# Mutating a minibinder against ribosomal protein L11 methyltransferase

The binder covers a stretch of β-strands and neighbouring loops, with a helix at one edge, where aromatic side chains lie among charged and polar ones. This surface belongs to the 50S ribosomal protein L11 methyltransferase from the Bacteroidota/Chlorobiota group, and the sequence shown may be one domain of it.

Target sequence: MAHDTTEIYVRGLTEEDAADWLREAFDGLEKVQDAPIVTYEGQYEGDTVPVQITEQVRNRPYTSVWFNAPDLPWGSVSECARAAHEALGAEVLCYLDQPEEPWLILRVAGGEAERVDERTLDDF

Starting 64-residue minibinder: QKLSFQEARILLYELETIFKKSDIEDEEERQNAIAILEELIDVFEEQGQNQLVRQATRILKYLQ

Binder helix 1 runs from target Pro36 and Ile37, past target Glu7, to target Arg58. Helix 3 extends from target Asp4 and Trp66 to target Trp103. Residues belong to the binder unless marked as the target's, and both chains have an Arg58.

Every structure and effect on binding here comes from computational prediction rather than measurement. Each candidate is made from, and compared with, the incumbent, the best design so far.

## Candidate 1: E16W and R58F

Glu16 in helix 1 forms a salt bridge with target Arg58, while binder Arg58 in helix 3 lies against target Tyr95, Pro102 and Trp103. The candidate is predicted to bind worse and is dropped. Trp16 reaches target Tyr95, Trp103 and Glu118 but gives up the salt bridge, and Phe58 keeps only target Pro102. Either loss could outweigh the added contacts.

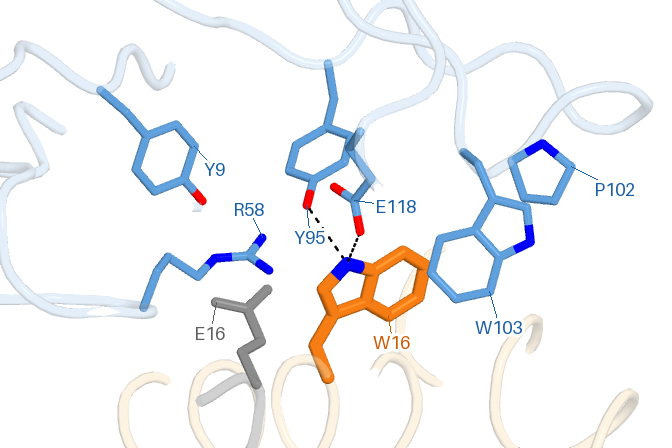
E16W near target Arg58, Tyr95 and Trp103, with the old side chain gray, the new one orange and target residues blue. Dashes in these pictures mark polar contacts in a single prediction; the description keeps to bonds found in a majority of the models.

## Candidate 2: R58F and Y62N

Binder Arg58 and Tyr62, a turn apart, both rest on target Trp103, and Tyr62 also meets target Glu118 and Arg119. The pair is inferior by the score. Phe58 retains target Pro102 and Trp103 but not target Tyr95, and Asn62 finds no lasting partner. Thinner coverage of this patch is a plausible cause.

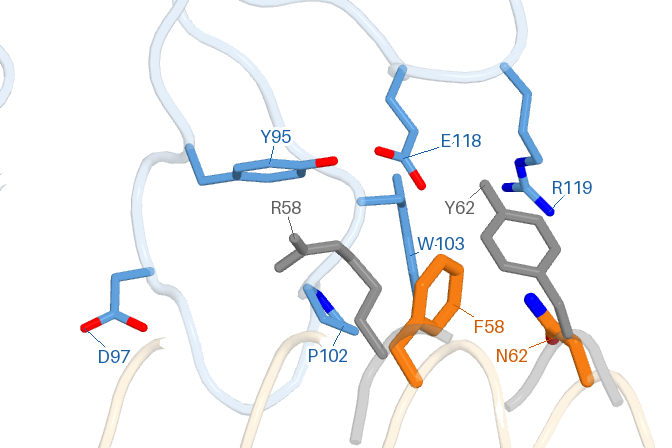
R58F and Y62N beside target Tyr95, Pro102, Trp103 and Glu118.

## Candidate 3: E16H

Glu16, the partner of target Arg58, now changes alone. The predicted effect is negative. His16 hydrogen-bonds to target Tyr95 and Glu118, but these bonds apparently do not replace a negative charge beside the arginine.

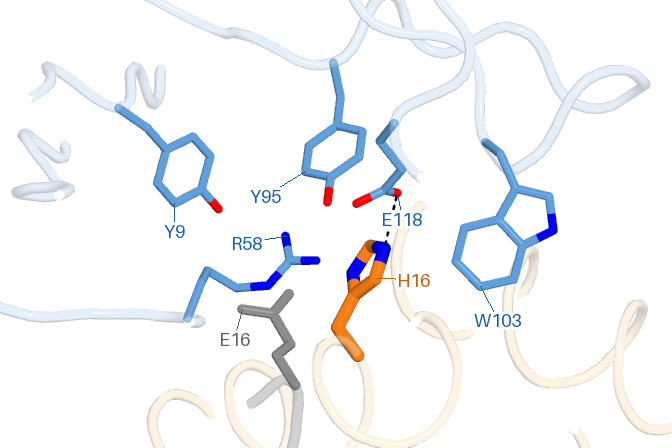
E16H among target Arg58, Tyr95 and Glu118.

## Candidate 4: Q55N

Gln55 in helix 3 hydrogen-bonds to target Tyr9. Shortening it by one methylene is predicted to strengthen binding, and Q55N enters the incumbent. Asn55 only grazes target Glu7, while Arg9 and Gln51 each lose some contact, so the contacts do not explain the gain.

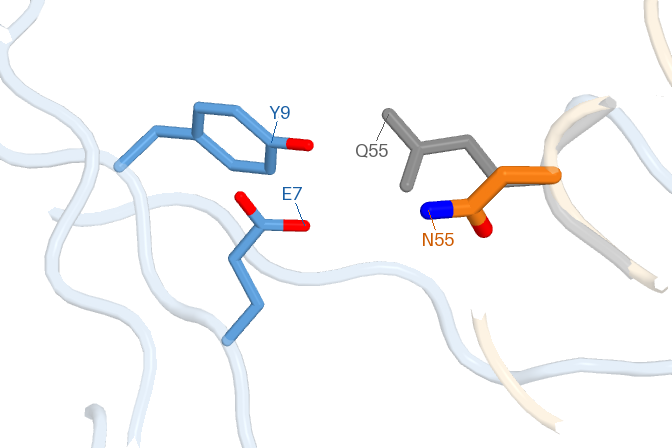
Q55N with target Glu7 and Tyr9.

## Candidate 5: Q49A and L52D

Loop residue Gln49 and helix 3 residue Leu52 both lean on target Trp66, and Gln49 hydrogen-bonds to target Asn68. The candidate is a far poorer predicted binder. It cannot be placed reliably on the target. Putting a carboxylate against the indole is probably costly, though the trimming of Gln49 may contribute.

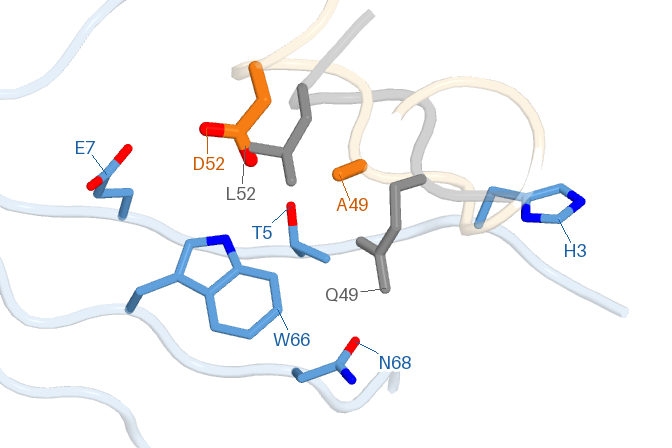
Q49A and L52D with target Trp66 and Asn68.

## Candidate 6: R9E and Y62F

Arg9 in helix 1 pairs with target Glu7 and touches target Ile37, while Tyr62 sits on target Trp103. These mutations are predicted to weaken binding greatly. The binder adopts another pose, with Glu9 unengaged and Phe62 on target Pro102. Repulsion between Glu9 and target Glu7 is a likely cause, but is not isolated here.

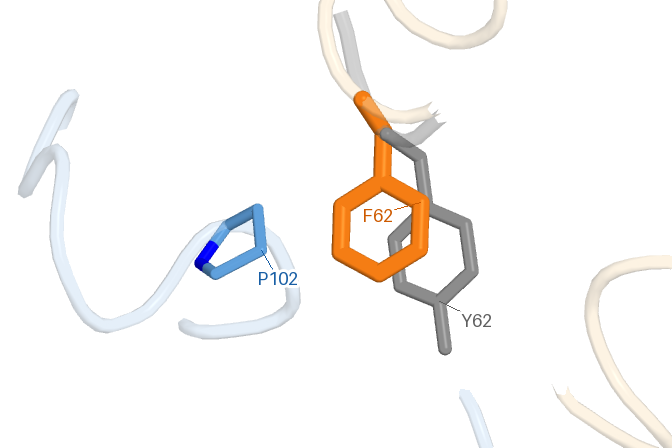
Y62F near target Pro102, with the old binder laid onto the new pose.

## Candidate 7: R54K and R58K

Arg54 in helix 3 bridges target Asp4 and Asp97, and binder Arg58 contacts target Tyr95, Pro102, Trp103 and Glu118. By the score, the lysine version is inferior. Lys54 loses target Asp4 and Lys58 loses target Tyr95. Since charge is conserved, arginine's reach and broad guanidinium group may matter at one or both sites.

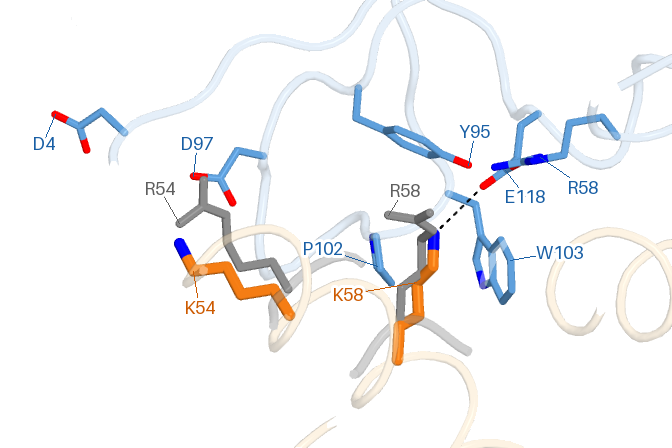
R54K and R58K facing target Asp4, Tyr95, Asp97 and Trp103.

## Candidate 8: F5S, Q6D and Q47N

Early in helix 1, Phe5 touches target Trp66, and Gln6 meets target Gln33 and Pro36. Gln47 in helix 2 just brushes target Met1. The candidate is a better predicted binder, and all three mutations carry forward.

Asp6 hydrogen-bonds to target Gln33 and Gln52 and lies against target Pro36 and Ile37, whereas Ser5 and Asn47 make no persistent contact. Arg9 regains target Gln52 and Trp66. The benefit may come from Asp6, from extra room for Arg9, or from both.

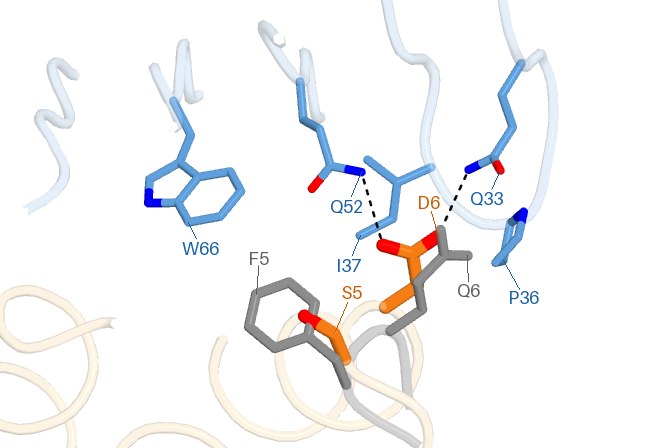
Q6D and F5S with target Gln33, Pro36, Gln52 and Trp66.

## Candidate 9: R9I

Arg9 now combines its salt bridge to target Glu7 with contacts to target Gln52 and Trp66. With isoleucine, the design is predicted to bind far worse. Ile9 touches target Ile37 and Trp66, but the polar bonds vanish, and Gln51 loses its bonds to target Asp4, Glu7 and Trp66. Leaving target Glu7 without a positive partner probably unsettles this network.

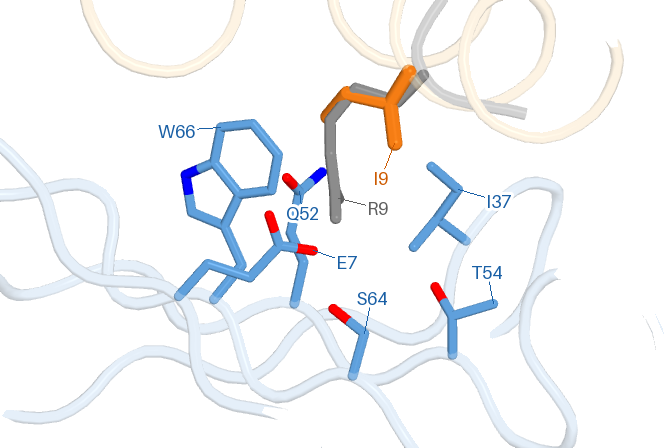
R9I among target Glu7, Ile37, Gln52 and Trp66.

## Candidate 10: R9M, Y13R and K20P

Along helix 1, Arg9 pairs with target Glu7, Tyr13 hydrogen-bonds to target Glu7 and Ser64, and Lys20 reaches target Glu118 and Phe124. Predicted binding is about the same, so the incumbent stays. Met9 lies against target Ile37 and Trp66, and Pro20 hardly reaches the target. Arg13 takes over the salt bridge to target Glu7 and keeps the bond to target Ser64, which suggests that the positive charge can come from the next helical turn.

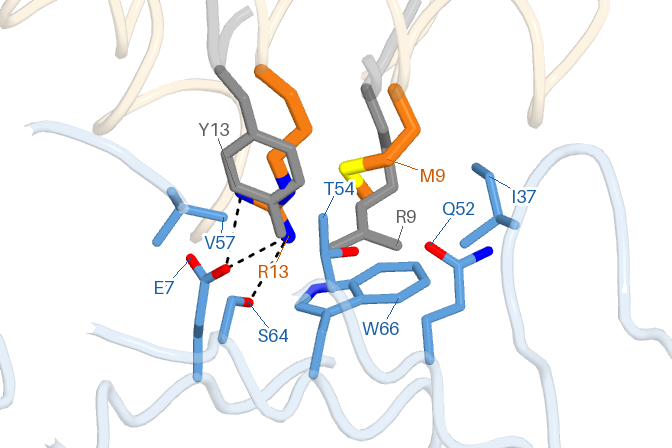
Y13R and R9M around target Glu7, Ser64 and Trp66.

## Candidate 11: E16R, N50E and K61Q

Glu16 rests against target Arg58. In helix 3, Asn50 skims target His3 and Asp4, and Lys61 skims target Pro99 and Pro102. The predicted effect is strongly negative. Arg16 gains a salt bridge to target Glu118 but sits near target Arg58, Glu50 approaches target Asp4, and Gln61 has no stable contact. Either like-charge pairing could be responsible.

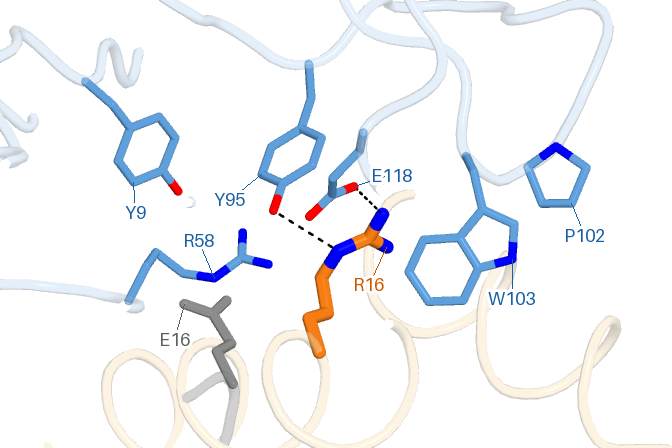
E16R beside target Arg58, Tyr95 and Glu118.

## Candidate 12: Q51T

Gln51, near the start of helix 3, hydrogen-bonds to target Thr5, Glu7 and Trp66 and has a backbone bond with target Asp4. Threonine is far inferior by the score. Thr51 bonds only to target Asp4, and its short, branched side chain seems unable to span the site as the glutamine amide does.

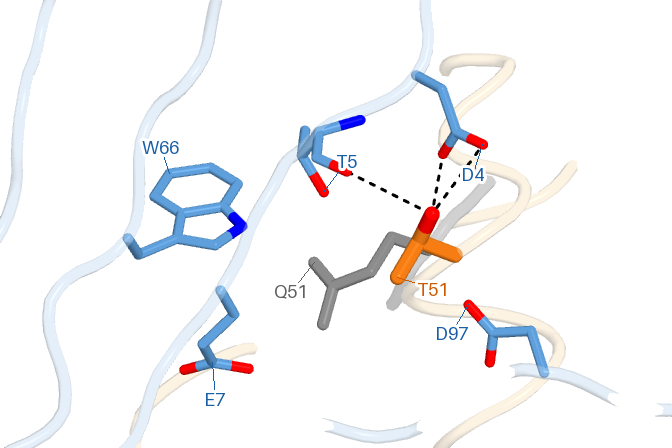
Q51T with target Asp4, Thr5, Glu7 and Trp66.

## Candidate 13: Y13H

Tyr13 bonds to target Glu7 and Ser64 while covering target Thr54 and Val57. The mutation is predicted to weaken binding. His13 keeps target Glu7 and Val57 but loses the other two, probably because it is too short to link target Glu7 and Ser64 as tyrosine and arginine do.

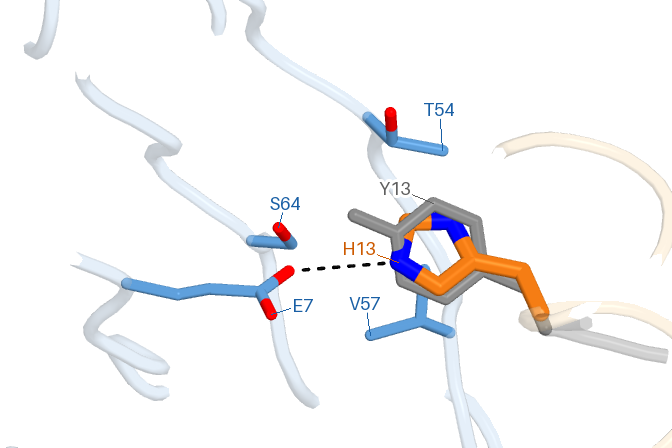
Y13H over target Glu7, Thr54, Val57 and Ser64.

## Candidate 14: R9I, Y13N and K21H

Arg9 and Tyr13 both engage target Glu7, and Lys21, further along helix 1, touches target Asn59. A much poorer predicted binder results. The pose changes, and none of the new residues holds a contact. R9I is already damaging alone, and replacing Tyr13 plausibly loosens the helix further.

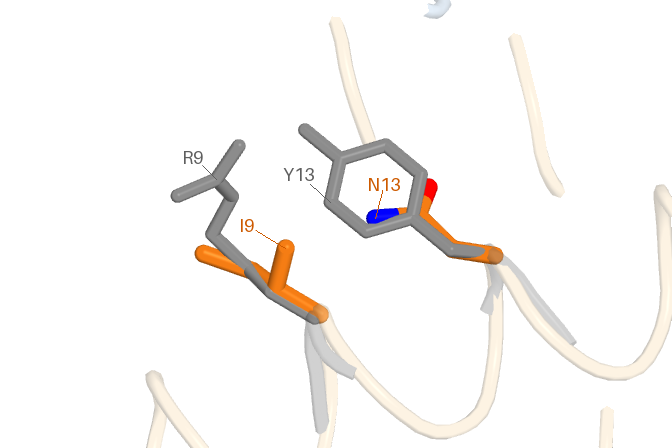
R9I and Y13N, with the old binder laid onto the new pose and no target residue close enough to draw.

## Candidate 15: T17G and L52I

Thr17 in helix 1 hydrogen-bonds to the backbone of target Arg58, and Leu52 lies on target Trp66. This candidate is predicted to bind much worse. Gly17 scarcely contacts that arginine, while Ile52 stays on the tryptophan. Glycine removes a bond and may destabilize the helix, but the two mutations are not separated.

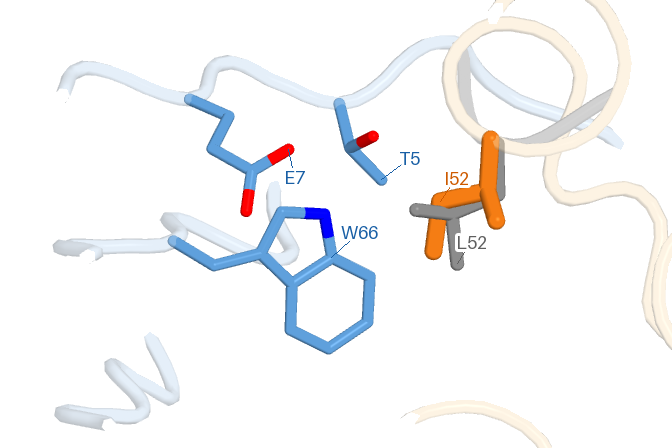
L52I near target Thr5, Glu7 and Trp66.

## Candidate 16: Y62R

Tyr62 rests on target Trp103 near the end of helix 3. The score is essentially unchanged, and the mutation is not kept. Arg62 makes no lasting contact, so the tyrosine's packing appears dispensable.

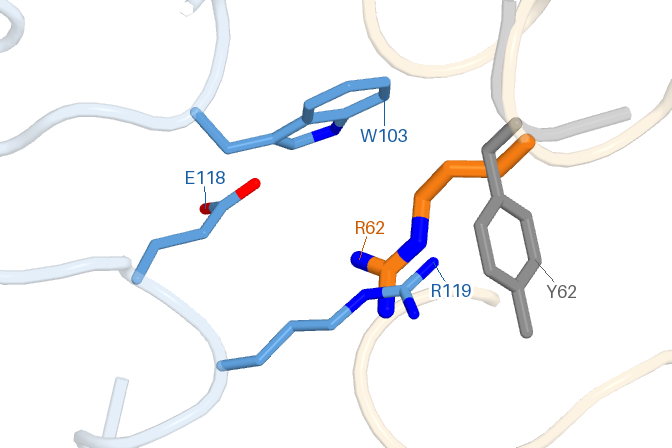
Y62R with target Trp103, Glu118 and Arg119.

## Candidate 17: S5F and L52I

Ser5 has no regular partner, and Leu52 contacts target Trp66. Together the mutations have a negative predicted effect. Phe5 and Ile52 both touch target Trp66, while Arg9 loses target Gln52 and Trp66. This mirrors candidate 8 and suggests that Phe5 competes with Arg9, although the branching of Ile52 may also carry a cost.

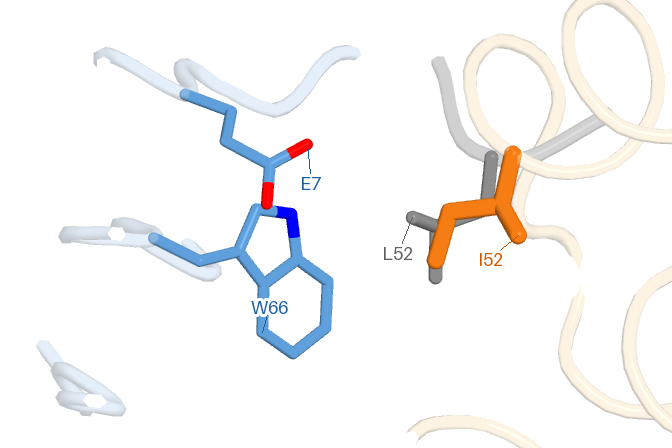
L52I beside target Glu7 and Trp66.

## Candidate 18: T17Q, G48N and R58W

Thr17 bonds to target Arg58, loop residue Gly48 pairs backbone to backbone with target His3, and binder Arg58 covers target Tyr95, Pro102 and Trp103. The combination is predicted to weaken binding severely. No dependable pose emerges, so contacts offer no explanation. All three residues grow, which makes crowding or loop strain possible.

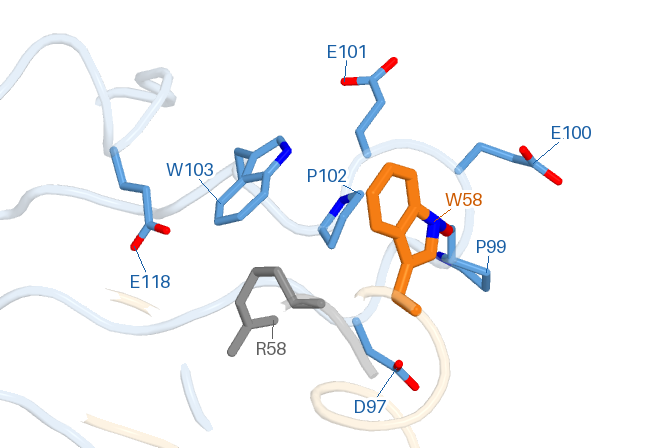
R58W with target Asp97, Pro102 and Trp103.

## Candidate 19: F19V and Q31E

Neither Phe19 in helix 1 nor Gln31 in helix 2 is in sustained contact with the target. The candidate is superior by the score and becomes the incumbent. Val19 and Glu31 also stay off the target, and Thr17 loses its packing against target Arg58. The contacts do not account for the gain, which may arise within the binder's own fold.

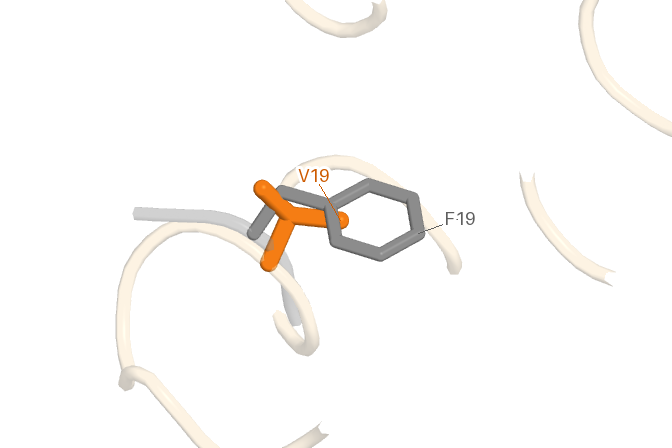
F19V, with no target residue near enough to draw.

## The final design

Candidate 19 is the best design overall, carrying F5S, Q6D, F19V, Q31E, Q47N and Q55N. It is predicted to bind far better than the start, and its interface is modelled with confidence.

Final sequence: QKLSSDEARILLYELETIVKKSDIEDEEERENAIAILEELIDVFEENGQNQLVRNATRILKYLQ

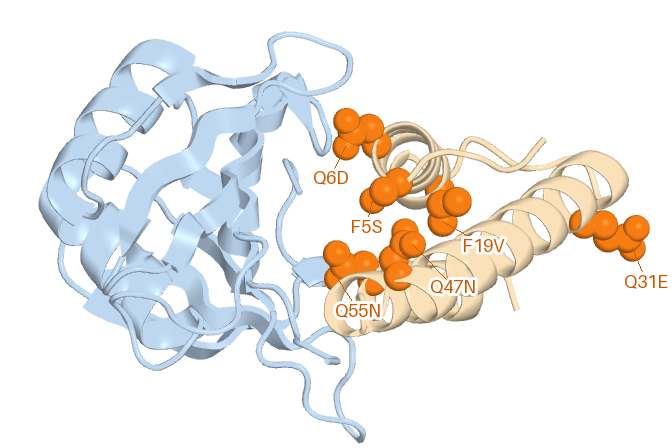
The final complex, with the target pale blue, the binder pale orange and side chains that differ from the start as orange spheres.

## What this target wants from a binder

The predictions favor long polar side chains converging on target Glu7. Arg9 supplies the positive charge, Tyr13 links to target Ser64, and Gln51 ties in target Thr5 and Trp66. Asn55 also bonds to target Glu7 in the final model. Arg9 is replaced without predicted loss only in a candidate that places arginine at position 13.

Around this centre, the predictions favor an acid at position 16, facing target Arg58. Evidence from combined mutations also supports Asp6 by target Gln33 and Gln52, a small residue at 5, leucine at 52 on target Trp66, and threonine at 17. It likewise points to arginines at 54 and 58, facing the target's aspartates and aromatic patch respectively. Position 62 appears more tolerant, and Val19 with Glu31 is favored away from the interface.

The changes to avoid, by these predictions, are shorter side chains at 9, 13 and 51 and, less directly, like charges beside target Asp4, Glu7 or Arg58, an acid against target Trp66, and glycine at 17. No candidate with an aromatic residue at 16 or 58 improves predicted binding, even when it adds contacts.